The target is bacteriohemerythrin, a bacterial protein.

Target sequence: MQRFAWTEQLQTGVPMIDIQHKELVCAVNDLADAIEQGRGSAAIKQLIAFMKYYAEWHFGNEESCAEKYQCPLAEVNRCAHKQFIEMIEELQQQYRDSQADAAIATQIHGKLADWLVNHIMKIDKQIGQHICAHASG

Starting nanobody, numbered sequentially along the chain: QVQLVESGGGLVQAGGSLRLSCAASGFADVIDSAAWYRQAPGKEREWVAAIFTDFGFTKYADSVKGRFTISRDNAKNTVYLQMNSLKPEDTAVYYCYVYDDKWYWGQGTQVTVSA

Here is the predicted structure of the unmutated complex.
Amino acid sequence: MQRFAWTEQLQTGVPMIDIQHKELVCAVNDLADAIEQGRGSAAIKQLIAFMKYYAEWHFGNEESCAEKYQCPLAEVNRCAHKQFIEMIEELQQQYRDSQADAAIATQIHGKLADWLVNHIMKIDKQIGQHICAHASG
Amino acid sequence: QVQLVESGGGLVQAGGSLRLSCAASGFADVIDSAAWYRQAPGKEREWVAAIFTDFGFTKYADSVKGRFTISRDNAKNTVYLQMNSLKPEDTAVYYCYVYDDKWYWGQGTQVTVSA
């Protein structure tokens, strides 16, 4: 399974957001490890639940920053975050309905990883650059 | 060198329409994301509308929903704000704000809506 290395290309320039993004990247890699090691459905369910909880908390922090500085993408970002949470809930249901099928677990990892990296690169970097330009002034 | 030139402002009666344009030059790529802000006399600059090209999203402030439309012309590298059913409270200087590796402000264009 694919792993993601934290690189400077993922940096938004806002230290709190970048630290939290790094933790989310680590969690995606931990899920890949758990699947490849065959750690069983309880461990996989727990990792997905942790990722959802941490993402919700992180999204709250990011959304507050974007709103504070009136970032033009603040509403688009909130919508994207809501769609991600709905996606993870649907994937959790599919995993339960498949009786913890390993192929479904692999699919979940791929969707979460792809969404996270694309969201950081396309939305969060723009928010971060806006915050950087306005926080120092 | 990146430059933004706004046009299309002016004086209009309440209920009328204007189309603002923000022409971009010196950008490395097509416009990914853009927004319009406005600032009325004695008030803080406020967000009006945004477009995010990669996901096809457009979003609007509650005060302008259903009246204003943000759009982009790929061939002209230009962002538009179509303003319909204008009200006196829409009177402001309108600024475009465009992303190309970082955010750039336009110089502003005056919109005045008379009763």

All structures and effects on binding here are computed predictions, not measurements.

## Round 1: Y99→P

We try Y99→P in CDR3, and predicted binding drops relative to the starting design, our first reference. The tyrosine lies against target Q126 and Q129, whereas the proline variant finds no reliable pose. Proline removes the aromatic surface and constrains the backbone, and either could matter. Y99 stays.

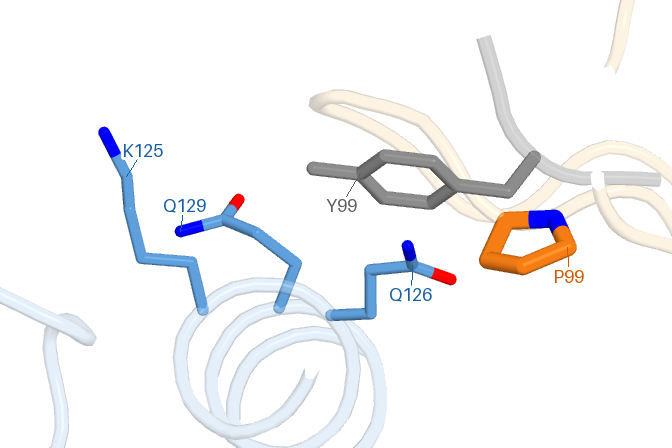
Y99→P overlaid on the reference pose near target K125, Q126 and Q129, with the old side chain gray, the new one orange and target residues blue. Here and below, any dashes link polar atoms that lie close in one sampled model; the text counts only contacts that most of the models share.

## Round 2: F52→N

The F52→N variant is predicted to bind much more strongly and becomes the reference. In CDR2, the phenylalanine rests on target L73, V76, K122 and I123; asparagine only grazes these and Q126. The nanobody's A50 leaves target P72, but its W47 gains a hydrogen bond to that proline's backbone and a contact with E75, while its F55 reaches H119. My inference is that the smaller residue lets its neighbours seat better.

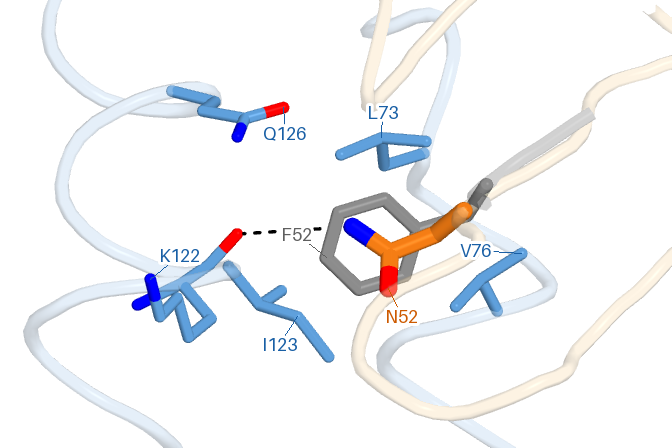
F52→N beside target L73, V76, K122, I123 and Q126.

## Round 3: F55→L

The predicted effect of F55→L is stronger binding, so we carry it forward. This CDR2 ring spans target N118, H119, K122 and I123, while leucine touches only K122 and I123. Leucine suits isoleucine and the aliphatic stem of lysine, though the contacts alone don't explain the gain.

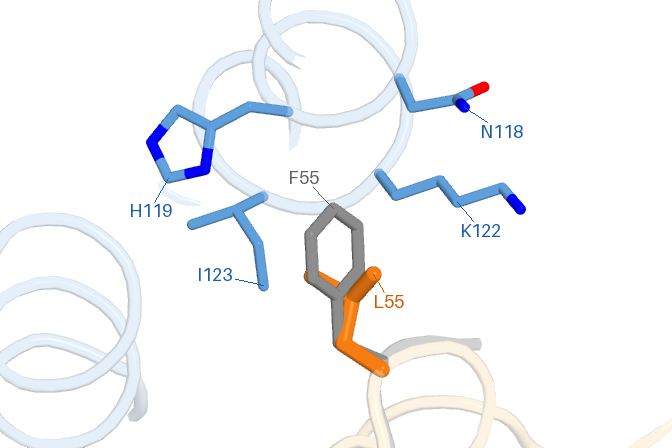
F55→L beside target N118, H119, K122 and I123.

## Round 4: D54→T, K59→R, Y97→R

Following D54→T and K59→R in CDR2 and Y97→R in CDR3, the modelled complex is far less stable, and the reference stands. Surprisingly little moves: T54 still meets target K122, R59 still meets E75, V76 and C79, and R97 keeps the contact with P72 and the hydrogen bond to H130. Position 97 does lose its packing against H130, and an acid disappears beside K122, but the costs cannot be separated.

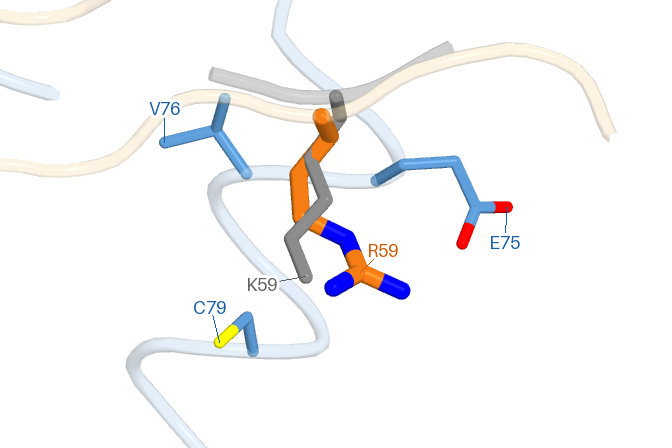
K59→R beside target E75, V76 and C79.

## Round 5: A28→T, V30→S, D32→H

With A28→T, V30→S and D32→H in CDR1, predicted engagement strengthens, and all three enter the reference. D32 only brushes target Q126, and none of the new residues touches the target consistently. A hydrogen bond that the reference makes from N52 to the backbone of target K122 is even lost, so the contacts leave this improvement unexplained.

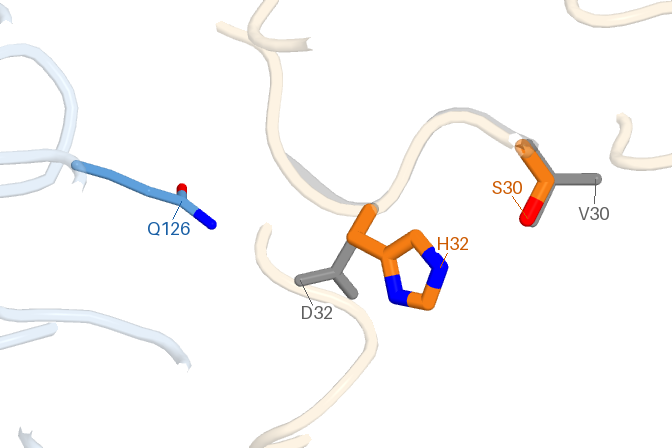
D32→H and V30→S, with target Q126.

## Round 6: S33→T

We try S33→T in CDR1; modelled binding falls sharply, so serine stays. Both residues touch target L73 and hydrogen-bond to Q126, and threonine also presses against Q126. Elsewhere, A50 regains target P72, but W47 loses its bond to the P72 backbone, N52 leaves I123 and F57 leaves A80. One extra methyl seems enough to shift the interface, suggesting very little room here.

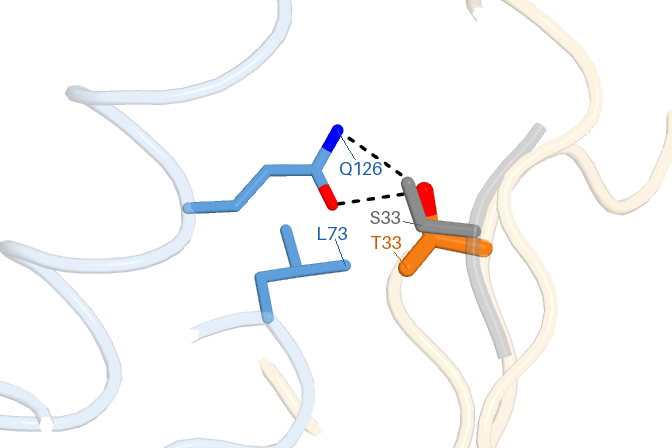
S33→T beside target L73 and Q126.

## Round 7: L55→P, F57→L, Y99→T

The variant with L55→P, F57→L and Y99→T is expected to bind far less strongly and is set aside. It has no dependable pose. The mutations disturb L55 on target I123, F57 across V76, C79, A80 and Q83, and Y99 on Q126 and Q129. Altering both CDR2 and CDR3 may remove too much support at once.

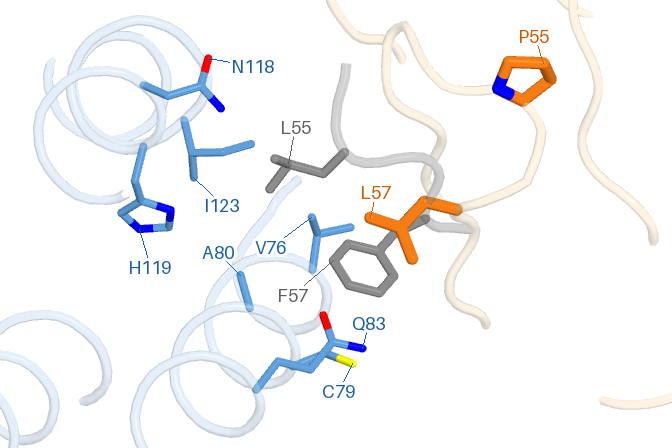
F57→L and L55→P overlaid on the reference pose near target V76, C79, A80, Q83, N118, H119 and I123.

## Round 8: F57→E

The effect of F57→E in CDR2 is roughly neutral by prediction, and the reference keeps phenylalanine. Glutamate retains target V76 but gives up C79, A80 and Q83. The ring's broad footprint on this helix apparently contributes less than its size suggests.

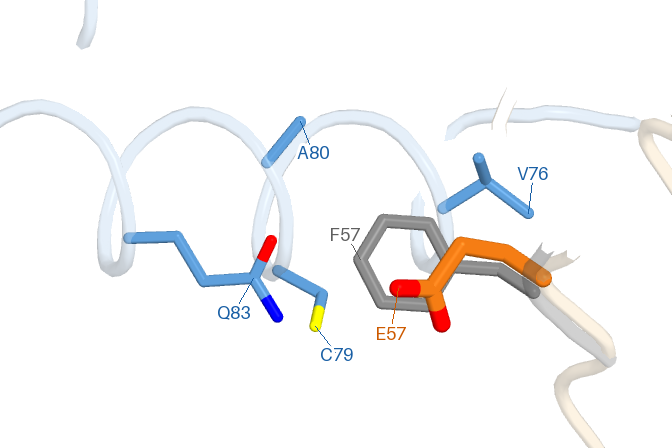
F57→E beside target V76, C79, A80 and Q83.

## Round 9: Y99→R

Following Y99→R, the complex is predicted to be much less stable, so we keep tyrosine. The variant has no settled pose, although arginine could in principle hydrogen-bond to glutamines. Taken with the proline result, this suggests that target Q126 and Q129 prefer a flat, neutral ring against them.

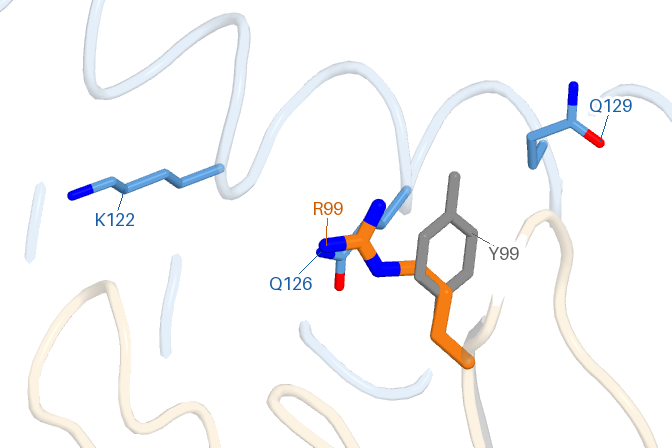
Y99→R overlaid on the reference pose near target K122, Q126 and Q129.

## Round 10: S33→Y, K102→Y, W103→V

With S33→Y, K102→Y and W103→V, modelled engagement weakens greatly, and none is kept. No convincing pose emerges. K102 only skims target Q129, but its CDR3 neighbour W103 covers P72, L73, Q126, Q129 and H130 and hydrogen-bonds to the Q126 backbone. Valine can supply neither that surface nor the indole NH, and tyrosine at 33 may well crowd the interface too.

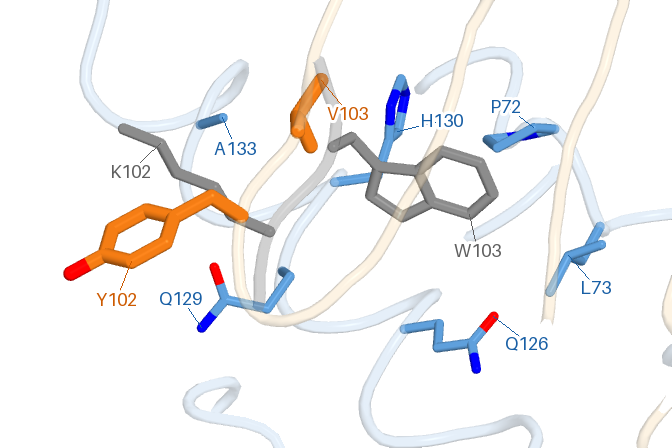
W103→V and K102→Y overlaid on the reference pose near target P72, L73, Q126, Q129, H130 and A133.

## Round 11: Y97→F

We try Y97→F, and predicted binding drops steeply; the reference is unchanged. Tyrosine sits against target P72 and H130 and hydrogen-bonds to the histidine. Removing just its hydroxyl leaves no trustworthy pose, which argues that this bond is an anchor. The arginine variant retains such a bond yet also fares poorly, so ring and hydroxyl may both count.

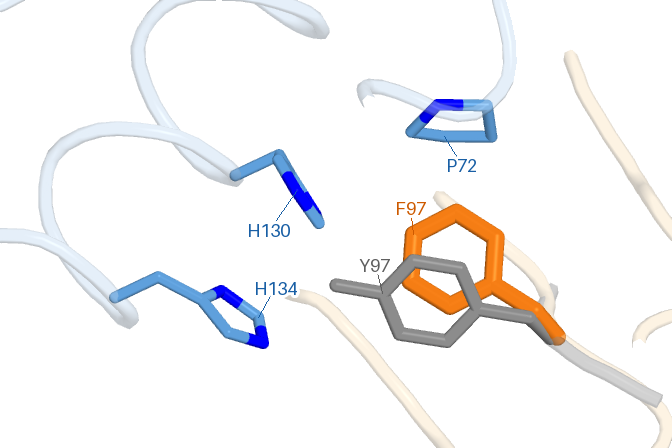
Y97→F overlaid on the reference pose near target P72, H130 and H134.

## Round 12: D29→S, T58→I, D100→Y

The variant with D29→S, T58→I and D100→Y, one in each CDR, is predicted to bind more strongly and becomes the reference. None of these positions makes steady target contact, before or after. In CDR2, however, N52 trades its contact with target I123 for the hydrogen bond to the K122 backbone, L55 regains K122, and F57 reaches I123. The benefit looks indirect, and no single mutation can be credited.

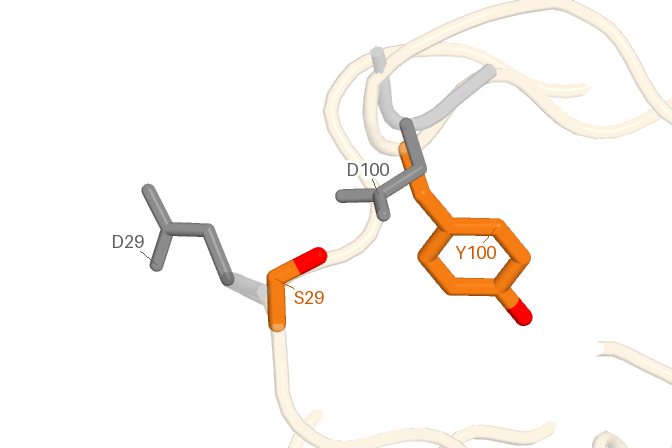
D29→S and D100→Y, with no target residue near enough to draw.

## Round 13: S33→Y, L55→E, F57→L

The computed effect of S33→Y, L55→E and F57→L is much weaker binding, so we discard them. The model cannot place this variant with confidence. Tyrosine brings bulk where serine fits against target L73 and Q126, glutamate puts charge beside hydrophobic I123, and leucine shrinks the side chain facing V76 and A80. I suspect position 33 most, given the threonine result, but it is not isolated here.

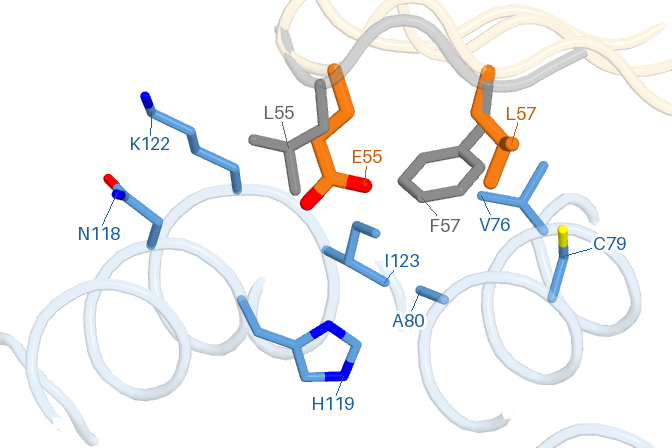
F57→L and L55→E overlaid on the reference pose near target V76, C79, A80, N118, H119, K122 and I123.

## Round 14: N52→W, F57→W, K102→Q

Following N52→W, F57→W and K102→Q, the predicted complex is far less stable, and the reference holds. W52 exchanges the backbone hydrogen bond for packing against target V76, K122 and I123. W57 keeps the ring's contacts except I123, and Q102 still meets Q129. Although D54 gains a salt bridge to target K122, L55 loses both K122 and I123, as if the larger rings displace it.

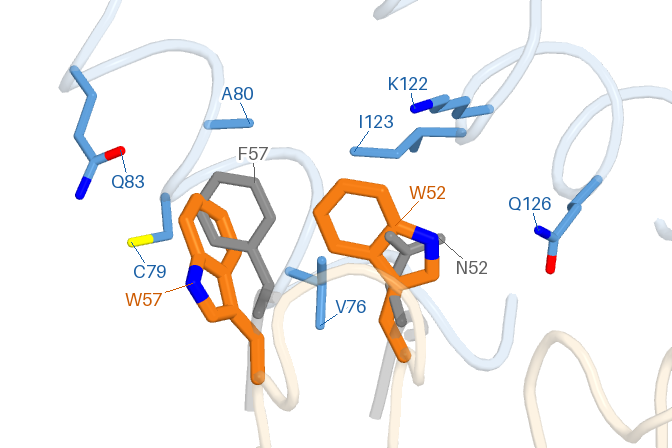
F57→W and N52→W beside target V76, C79, A80, Q83, K122, I123 and Q126.

## Round 15: S33→L, N52→F, F57→W

With S33→L, N52→F and F57→W, expected engagement falls off badly, and we keep none of them. There is no reliable pose. All three side chains grow, and those at 33 and 52 can no longer hydrogen-bond to target Q126 and the K122 backbone. Crowding is a plausible cause.

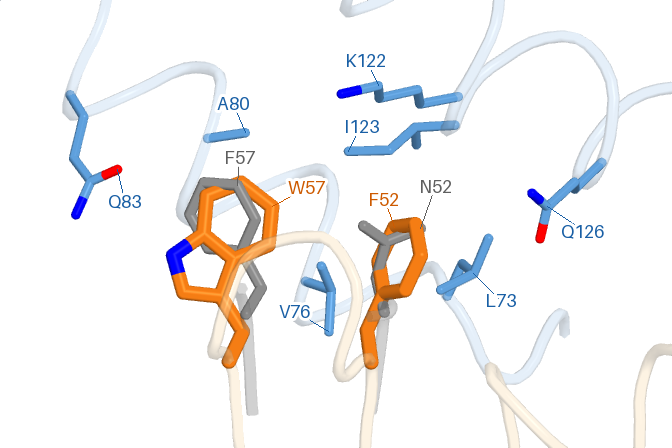
F57→W and N52→F beside target L73, V76, A80, Q83, K122, I123 and Q126.

## Round 16: S33→H, A35→G, Y97→M

We try S33→H, A35→G and Y97→M; modelled binding drops heavily, leaving the reference in place. Again the pose is unresolved. Histidine enlarges position 33, glycine removes the methyl resting on target P72, and methionine lacks the hydroxyl that bonds to H130. Any of these could contribute.

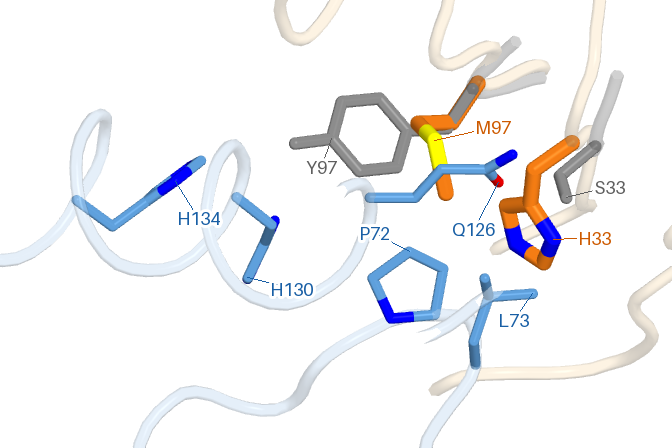
S33→H and Y97→M overlaid on the reference pose near target P72, L73, Q126, H130 and H134.

## Round 17: I51→L, N52→L, K59→R

The CDR2 variant with I51→L, N52→L and K59→R is expected to bind less strongly and is not adopted. Position 51 still just grazes target L73, and R59 adds C79 to lysine's contacts with E75 and V76. L52 lies against V76 and I123 but loses the bond to the K122 backbone. This fits a preference for a small polar residue at 52, though the other mutations may share the cost.

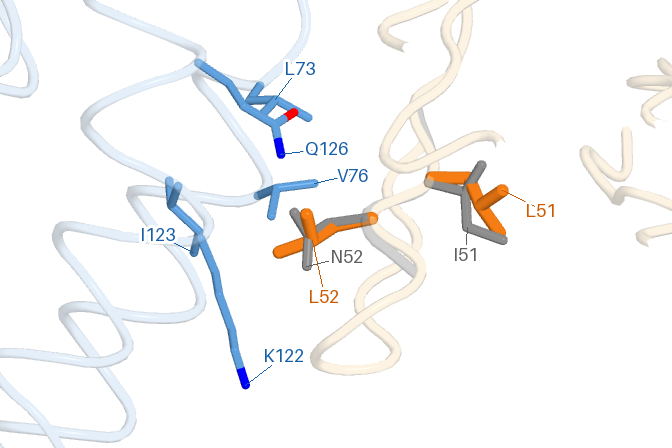
N52→L and I51→L near target L73, V76, K122, I123 and Q126.

## What the target wants

The best design is the one from round 12, with a confidently modelled interface and far stronger predicted binding than the start. It carries A28→T, D29→S, V30→S, D32→H, F52→N, F55→L, T58→I and D100→Y.

Final sequence: QVQLVESGGGLVQAGGSLRLSCAASGFTSSIHSAAWYRQAPGKEREWVAAINTDLGFIKYADSVKGRFTISRDNAKNTVYLQMNSLKPEDTAVYYCYVYYDKWYWGQGTQVTVSA

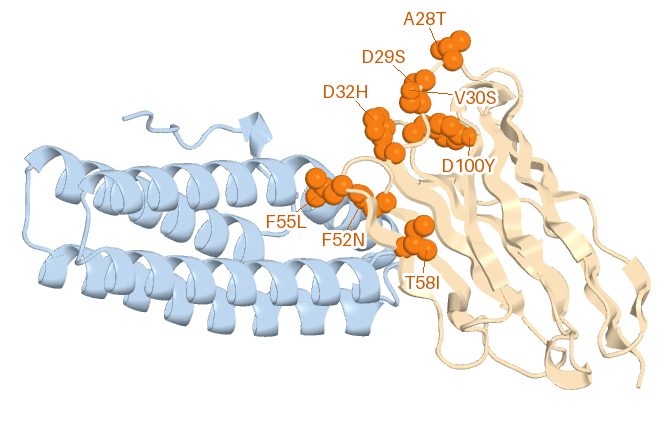
The final complex, with the target pale blue, the nanobody pale orange and the mutated side chains as orange spheres.

The predictions favor surrounding target P72 with the nanobody's A35, Y37, W47, Y97 and W103, with Y37 and W47 hydrogen-bonding to the backbone of target Q70 and P72. Along the helix bearing Q126, Q129 and H130, they favor serine at nanobody position 33 and tyrosines at 97 and 99. W103 spans both patches, though it is never mutated alone.

Near target K122 and I123, the model prefers a small polar asparagine at 52 and leucine over phenylalanine at 55. Position 57, facing V76, accepts either phenylalanine or glutamate, and K59 lies beside E75 and V76. Positions outside the interface are also worth varying.

The predictions argue against enlarging 33, putting bulky hydrophobic residues at 52, removing the hydroxyl at 97, or replacing the ring at 99 with proline or arginine. On this surface they reward close fit and well-placed hydrogen bonds more than added bulk.